# Reviewing a minibinder for the ATP synthase epsilon chain

Target, the ATP synthase epsilon chain of Paramagnetospirillum magneticum: MAEKIQFELVSPAKLLVSSKVDMVVVPGAEGDFGALALHAPMITTVRPGVIDIHDGGKVSSSVFVAGGFAEVNEERITVLAEEAIPVGELTAEMAEARKKAAKEALDDAKSDRDKAHAGRLMLVAEAMAAAVA

Starting binder: SEEEKISRRALFRLIKNLFSSGEYEEVEKEFKEEVLNDPEFQKFLESLDPEEFKEILSAALEVYYSDDRKEELKKASELIKKAFKKYKEKQ

Modelled complex:
């Protein structure tokens, strides 16, 4: 509670969050990390998963992201997400639709690039299903 | 709106970071000179609709995801330069 960090969560459709918070826990490429005030500069891709926003000494909200990019410095963390959905809005039907789409992409993939992309879609679907639970 | 400006500045920072690694100096130098240094580029980013924003973001992220980062960086450069040129021709 001593210091707050500015958190900006951005998707192509809109800015979902712009507020000062205690800490944000982000699924970074090297593992989950906590971004809080005076964090050393850091830039990473974001794995599909849940961002937990800590404020008032507790997790105040959680947002599912389908992957993206995170930039952290001493004053701010910005997450630029390909897609972001508040966890409370997720449904099992959404997760199942994503699994179906990812499986179809895997079945249709012909190149290594397309196979890798389809694999990332499956990771998004799996992370979404886990967030619904 | 102010929210849109925040999102476009974040996209600008991502793009700037993408072309600042030092690993692909000729592609990066060309992009800086033709695009990043042009004062109209930030206005261009502010003009993007959500689909255009998503297209640019996805191309940028593909550079980080790909085994062939140089080829993806060139693709991202060409996509952004083409869209920016089209924007400038409308002005």

All structures and binding changes here were computed, and none was confirmed by measurement.

## The target's strand surface and loops

The first mutant combined S7V, L14S and Y65L. Binder S7 had touched target V10, L14 target F69 and L80, and Y65 target T45 and R120. According to the prediction, it bound far worse than the starting design, the first incumbent. V7 added target K14 and L15, but S14 only grazed its partners and L65 lost T45. Shrinking two large side chains probably cost hydrophobic contact.

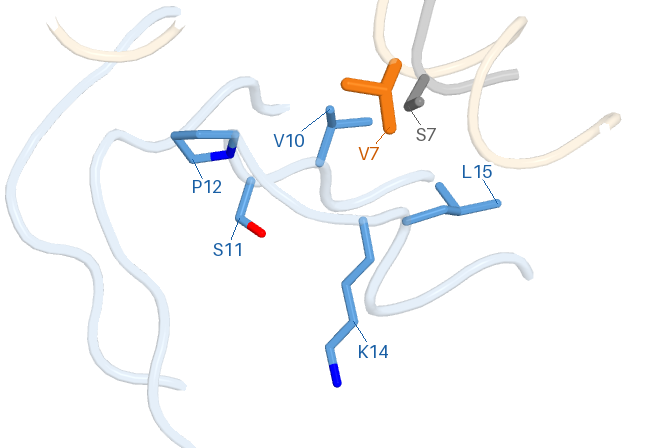
S7V near target V10, K14 and L15, with the old side chain gray, the new one orange and target residues blue. In every panel, a dashed line is a polar contact in that particular model; only those that persist from model to model count as bonds in the text.

K54M replaced a binder lysine lying against target P12. The mutant was a weaker predicted binder than the incumbent. M54 also reached target E82, but without the positive charge that may have suited this acidic neighbor.

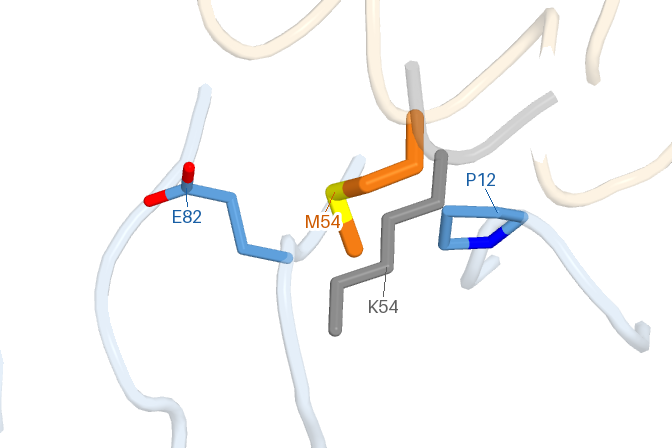
K54M beside target P12 and E82.

R13K, Y65F and E72Y came together. Binder R13 had salt-bridged target E71 and hydrogen-bonded to T78, Y65 had touched target T45 and R120, and E72 had salt-bridged target R113. Relative to the incumbent, they weakened the modelled association. K13 kept its salt bridge, but the T78 bond, T45 contact and R113 bridge disappeared, and any of these losses could have mattered.

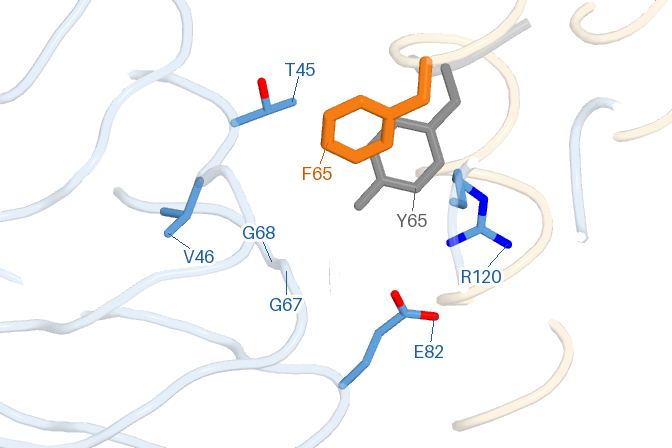
Y65F near target T45, E82 and R120.

E4K altered a position in binder helix 1 with no lasting hold on the target. The predicted grip tightened, and this mutant became the incumbent. K4 made no lasting contact either, so contacts did not explain the gain; a longer-range charge effect was possible.

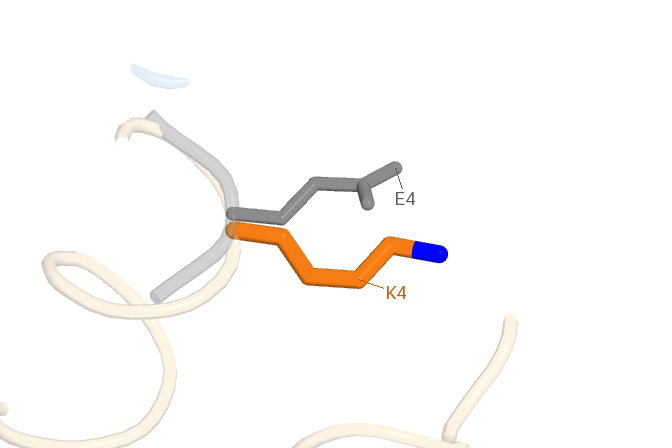
E4K, with no target residue close enough to draw.

## The target's basic helix and the F69 patch

E62D shortened the helix 4 acid that salt-bridged target R120. With it in place, predicted binding fell. D62 bridged both target R113 and R120, so the contacts offered no clear reason.

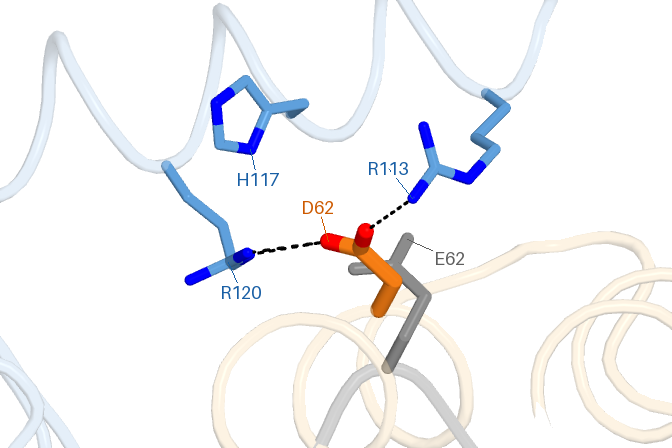
E62D among target R113, H117 and R120.

N17K and Y64A changed a binder asparagine touching target I43 and a tyrosine covering target T45 and F69. Swapping them in gave a weaker predicted binder. K17 still met I43, while A64 kept only F69. Removing the ring, or placing a charge against isoleucine, may have been costly.

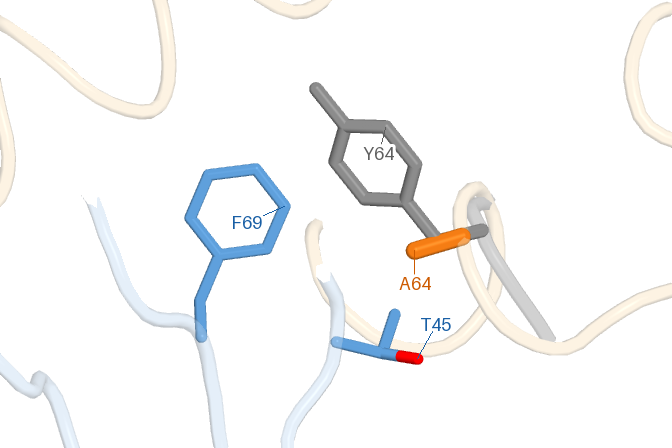
Y64A beside target T45 and F69.

N17L and E72D replaced the same asparagine and the glutamate paired with target R113. According to the prediction, this mutant bound far worse than the incumbent. L17 kept target I43 and added E71, and D72 retained the salt bridge, leaving so large a drop unexplained.

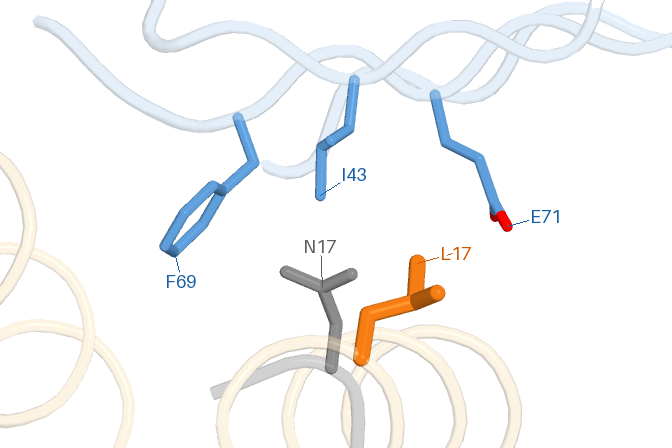
N17L near target I43, F69 and E71.

## The start of binder helix 1

E3Q neutralized a glutamate resting on target L15. The mutant was a weaker binder than the incumbent in the model. Q3 gained no new partner, and binder R13 lost its hydrogen bond to target T78, an uncertain explanation for the decline.

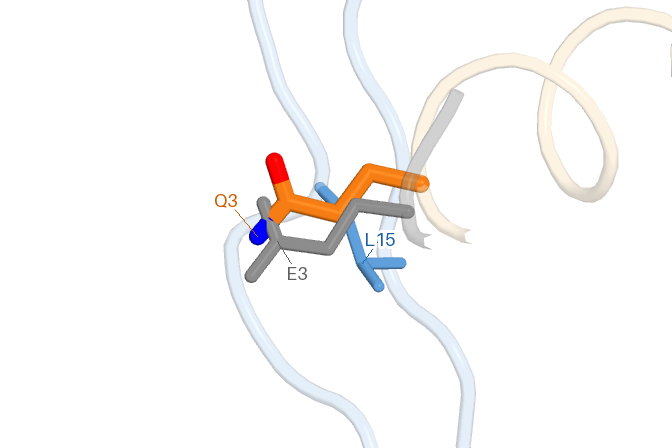
E3Q beside target L15.

E3Q was then combined with K5E and I6V. Binder E3 had touched target L15, I6 target E8 and L15, and K5 nothing consistently. Together they strengthened the predicted association, and all three were carried forward. Q3 added target K14, V6 added target V10, binder E2 hydrogen-bonded to target S18, and binder R9 salt-bridged target E8. The helix may have seated more closely, although no single mutation could be credited.

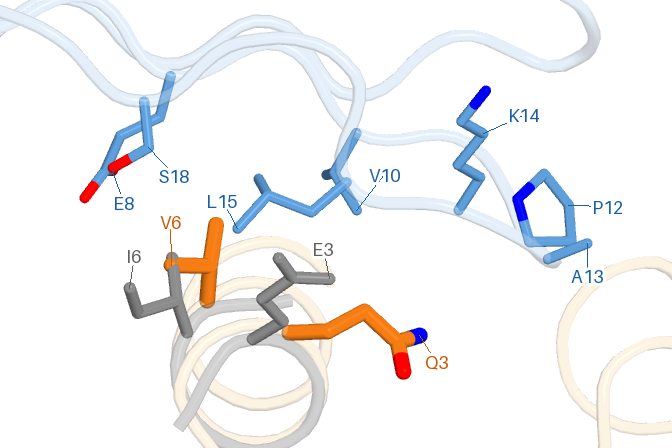
I6V and E3Q near target E8, V10, K14 and L15.

V6I, E40N and A60M followed. Binder V6 had touched target E8, V10 and L15, while the other two had no regular partners. The modelled grip loosened. I6 kept the same neighbors and M60 reached target F69, while binder L57 left target P12. Added bulk may have shifted the fit.

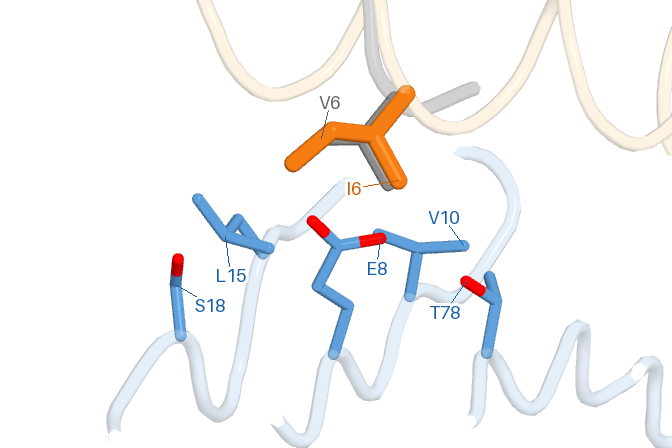
V6I near target E8, V10 and L15.

## Charged partners and the helix 1 face

E62D and E72Q changed the binder glutamates that salt-bridged target R120 and R113, respectively. With both in place, predicted binding rose, making this the incumbent. D62 bridged both arginines and hydrogen-bonded to target H117, while Q72 still touched R113. Since E62D alone had lost, neutralizing position 72 may have freed R113 for D62, though the intervening helix 1 mutations could also have mattered.

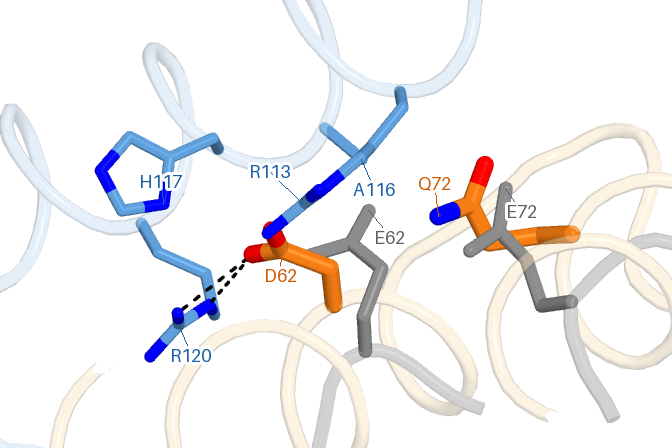
E62D and E72Q near target R113, H117 and R120.

R13E reversed the charge of the binder arginine paired with target E71. The swap left predicted binding about level, and the incumbent stayed. E13 remained against E71 despite their like charges, suggesting that the salt bridge had contributed little.

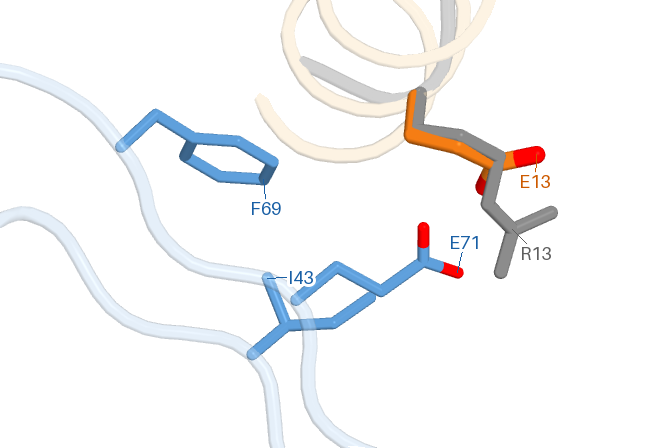
R13E near target I43, F69 and E71.

Q3E, A10V and N17S came next. Binder Q3 had hydrogen-bonded to the backbone of target S11 and P12, A10 had touched target L80, and N17 target I43 and F69. According to the prediction, the mutant bound worse than the incumbent. V10 in the binder added target T78, but E3 lost both backbone bonds and S17 scarcely reached its partners. Glutamate cannot donate hydrogen bonds as glutamine does, which may have contributed.

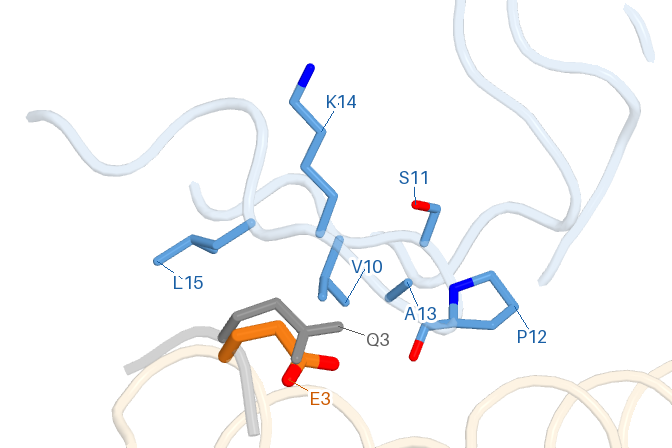
Q3E beside the target stretch from V10 to L15.

P50W, D62F and L79K replaced a binder proline skimming target P12 and A13, the aspartate engaging target R113, H117 and R120, and a leucine brushing R113. The mutant was a weaker predicted binder than the incumbent. W50 lay against P12 and A13, and K79 found no partner. F62 touched target R113 and A116 but gave up the salt bridges and hydrogen bond, a plausible cost on this basic surface.

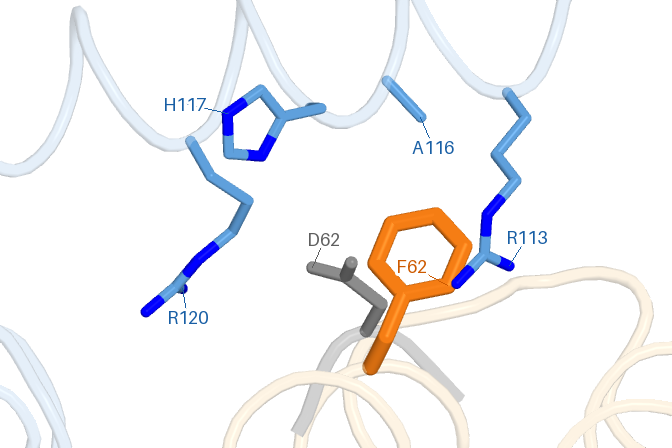
D62F among target R113, A116, H117 and R120.

## Around target L80 and L15

E2F and L57V changed binder E2, which touched target L15 and hydrogen-bonded to S18, and L57, which lay on target L80 and E82. Relative to the incumbent, they greatly weakened the predicted association. F2 lost the S18 bond, and binder Q3 lost its bonds to the target backbone. V57 kept its partners, but its short, branched side chain may have filled the space poorly.

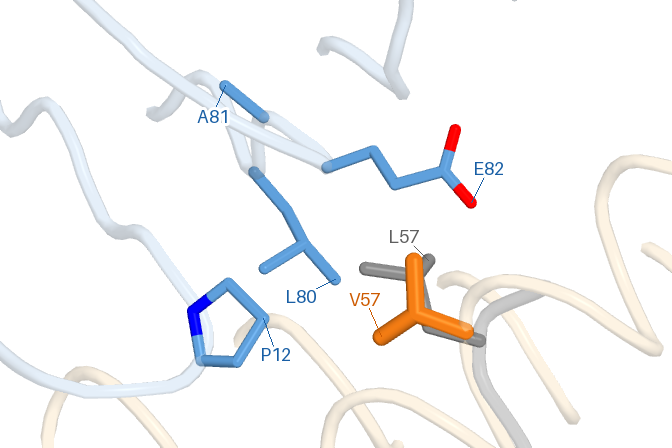
L57V near target P12, L80 and E82.

Q3F, L14F and L57M altered the binder glutamine bonded to the target backbone, the leucine on target F69, and the leucine on target L80 and E82. The predicted grip stayed much as it was, and the incumbent remained. F3 lay along the same target loop without hydrogen bonds, F14 kept F69, and M57 added target A81. Extra nonpolar contact may have offset the lost bonds.

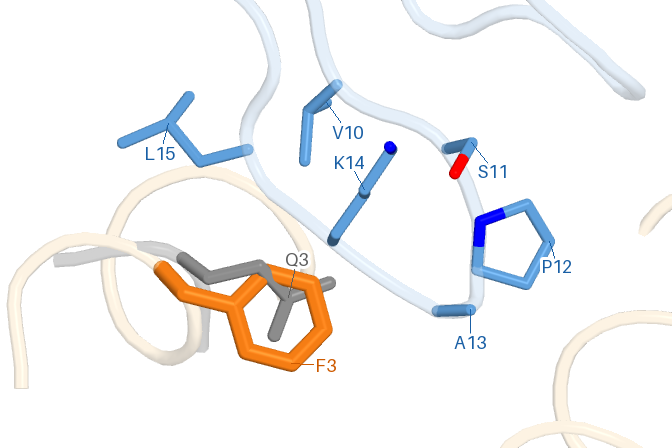
Q3F beside the target stretch from V10 to L15.

A10W, P50W and D62Y put large rings in place of the binder alanine on target L80, the proline near target P12 and A13, and the aspartate at the target's basic helix. With these in place, predicted binding fell sharply. The mutant could not be placed reliably on the target, so its contacts were unknown. Crowding at position 10 and loss of the acid were both plausible causes.

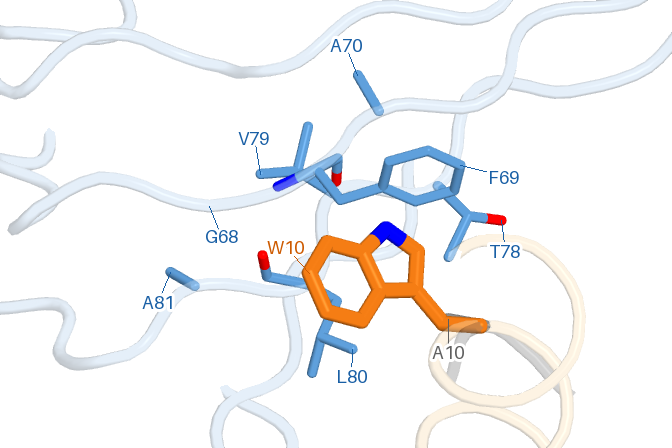
A10W laid onto the earlier design's pose, near target F69, T78 and L80.

L57R replaced the binder leucine on target L80 and E82. Swapping it in gave a much weaker predicted binder, with no trustworthy bound structure. A long, charged side chain probably could not be buried against L80, even with E82 nearby.

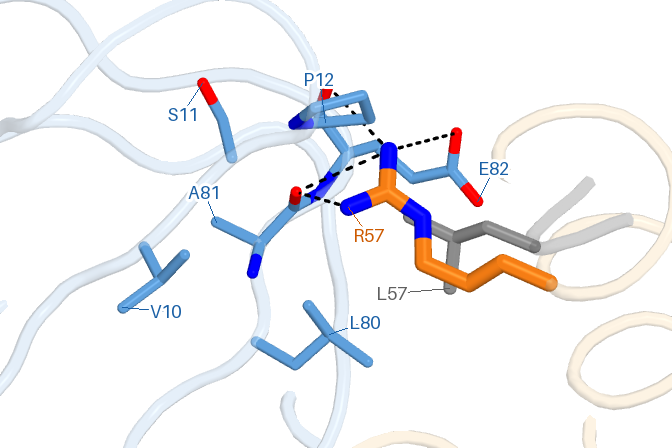
L57R near target P12, L80 and E82.

E2M and L14K changed the binder glutamate bonded to target S18 and the leucine on target F69. According to the prediction, the mutant bound worse than the incumbent. M2 kept target L15 but lost the S18 bond, and K14 in the binder brought a charge to F69. Either could have been responsible.

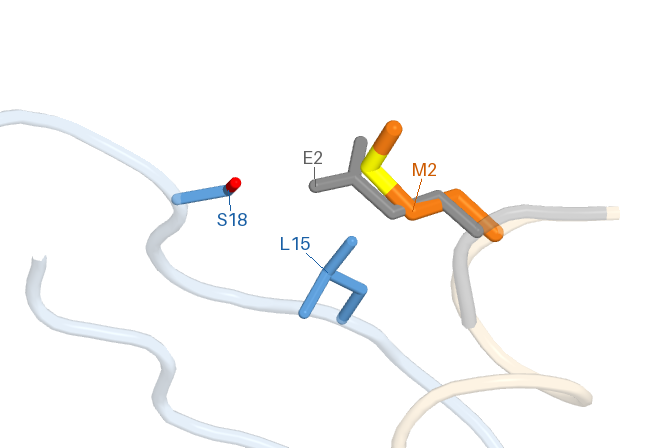
E2M beside target L15 and S18.

## What this target wants

The best design carried E3Q, E4K, K5E, I6V, E62D and E72Q. It was predicted to bind far better than the start, with a confidently modelled interface.

Its sequence: SEQKEVSRRALFRLIKNLFSSGEYEEVEKEFKEEVLNDPEFQKFLESLDPEEFKEILSAALDVYYSDDRKEQLKKASELIKKAFKKYKEKQ

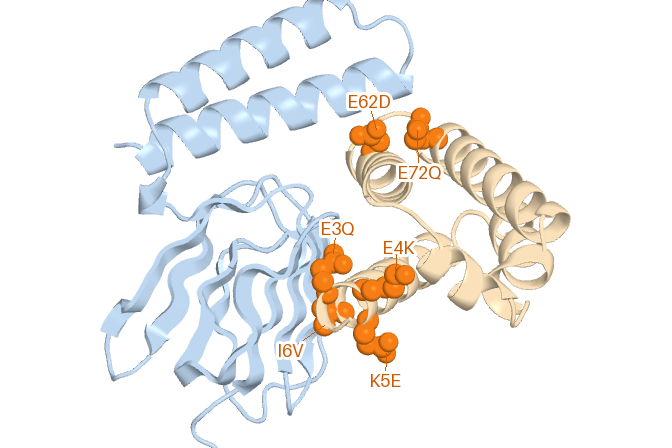
The final complex, with the target pale blue, the binder pale orange and side chains differing from the start as orange spheres.

The predictions favored a nonpolar center over target F69 and L80, with leucine at binder positions 14 and 57, or phenylalanine and methionine as tolerated alongside Q3F. Binder A10, L11 and F53 also met L80. At the target's basic helix, they favored aspartate at binder position 62 together with neutral glutamine at 72. In helix 1, they favored K4 and the combination of Q3, E5 and V6, with E2 hydrogen-bonding to target S18. The charge at binder position 13 seemed to matter little.

The clearest thing to avoid was arginine at binder position 57, and methionine at 54 also lowered predicted binding. Small or charged residues at 14, valine at 57, rings at 10 or 62, and replacements for E2, N17, Y64 or Y65 appeared only in losing combinations, so their individual costs remained uncertain.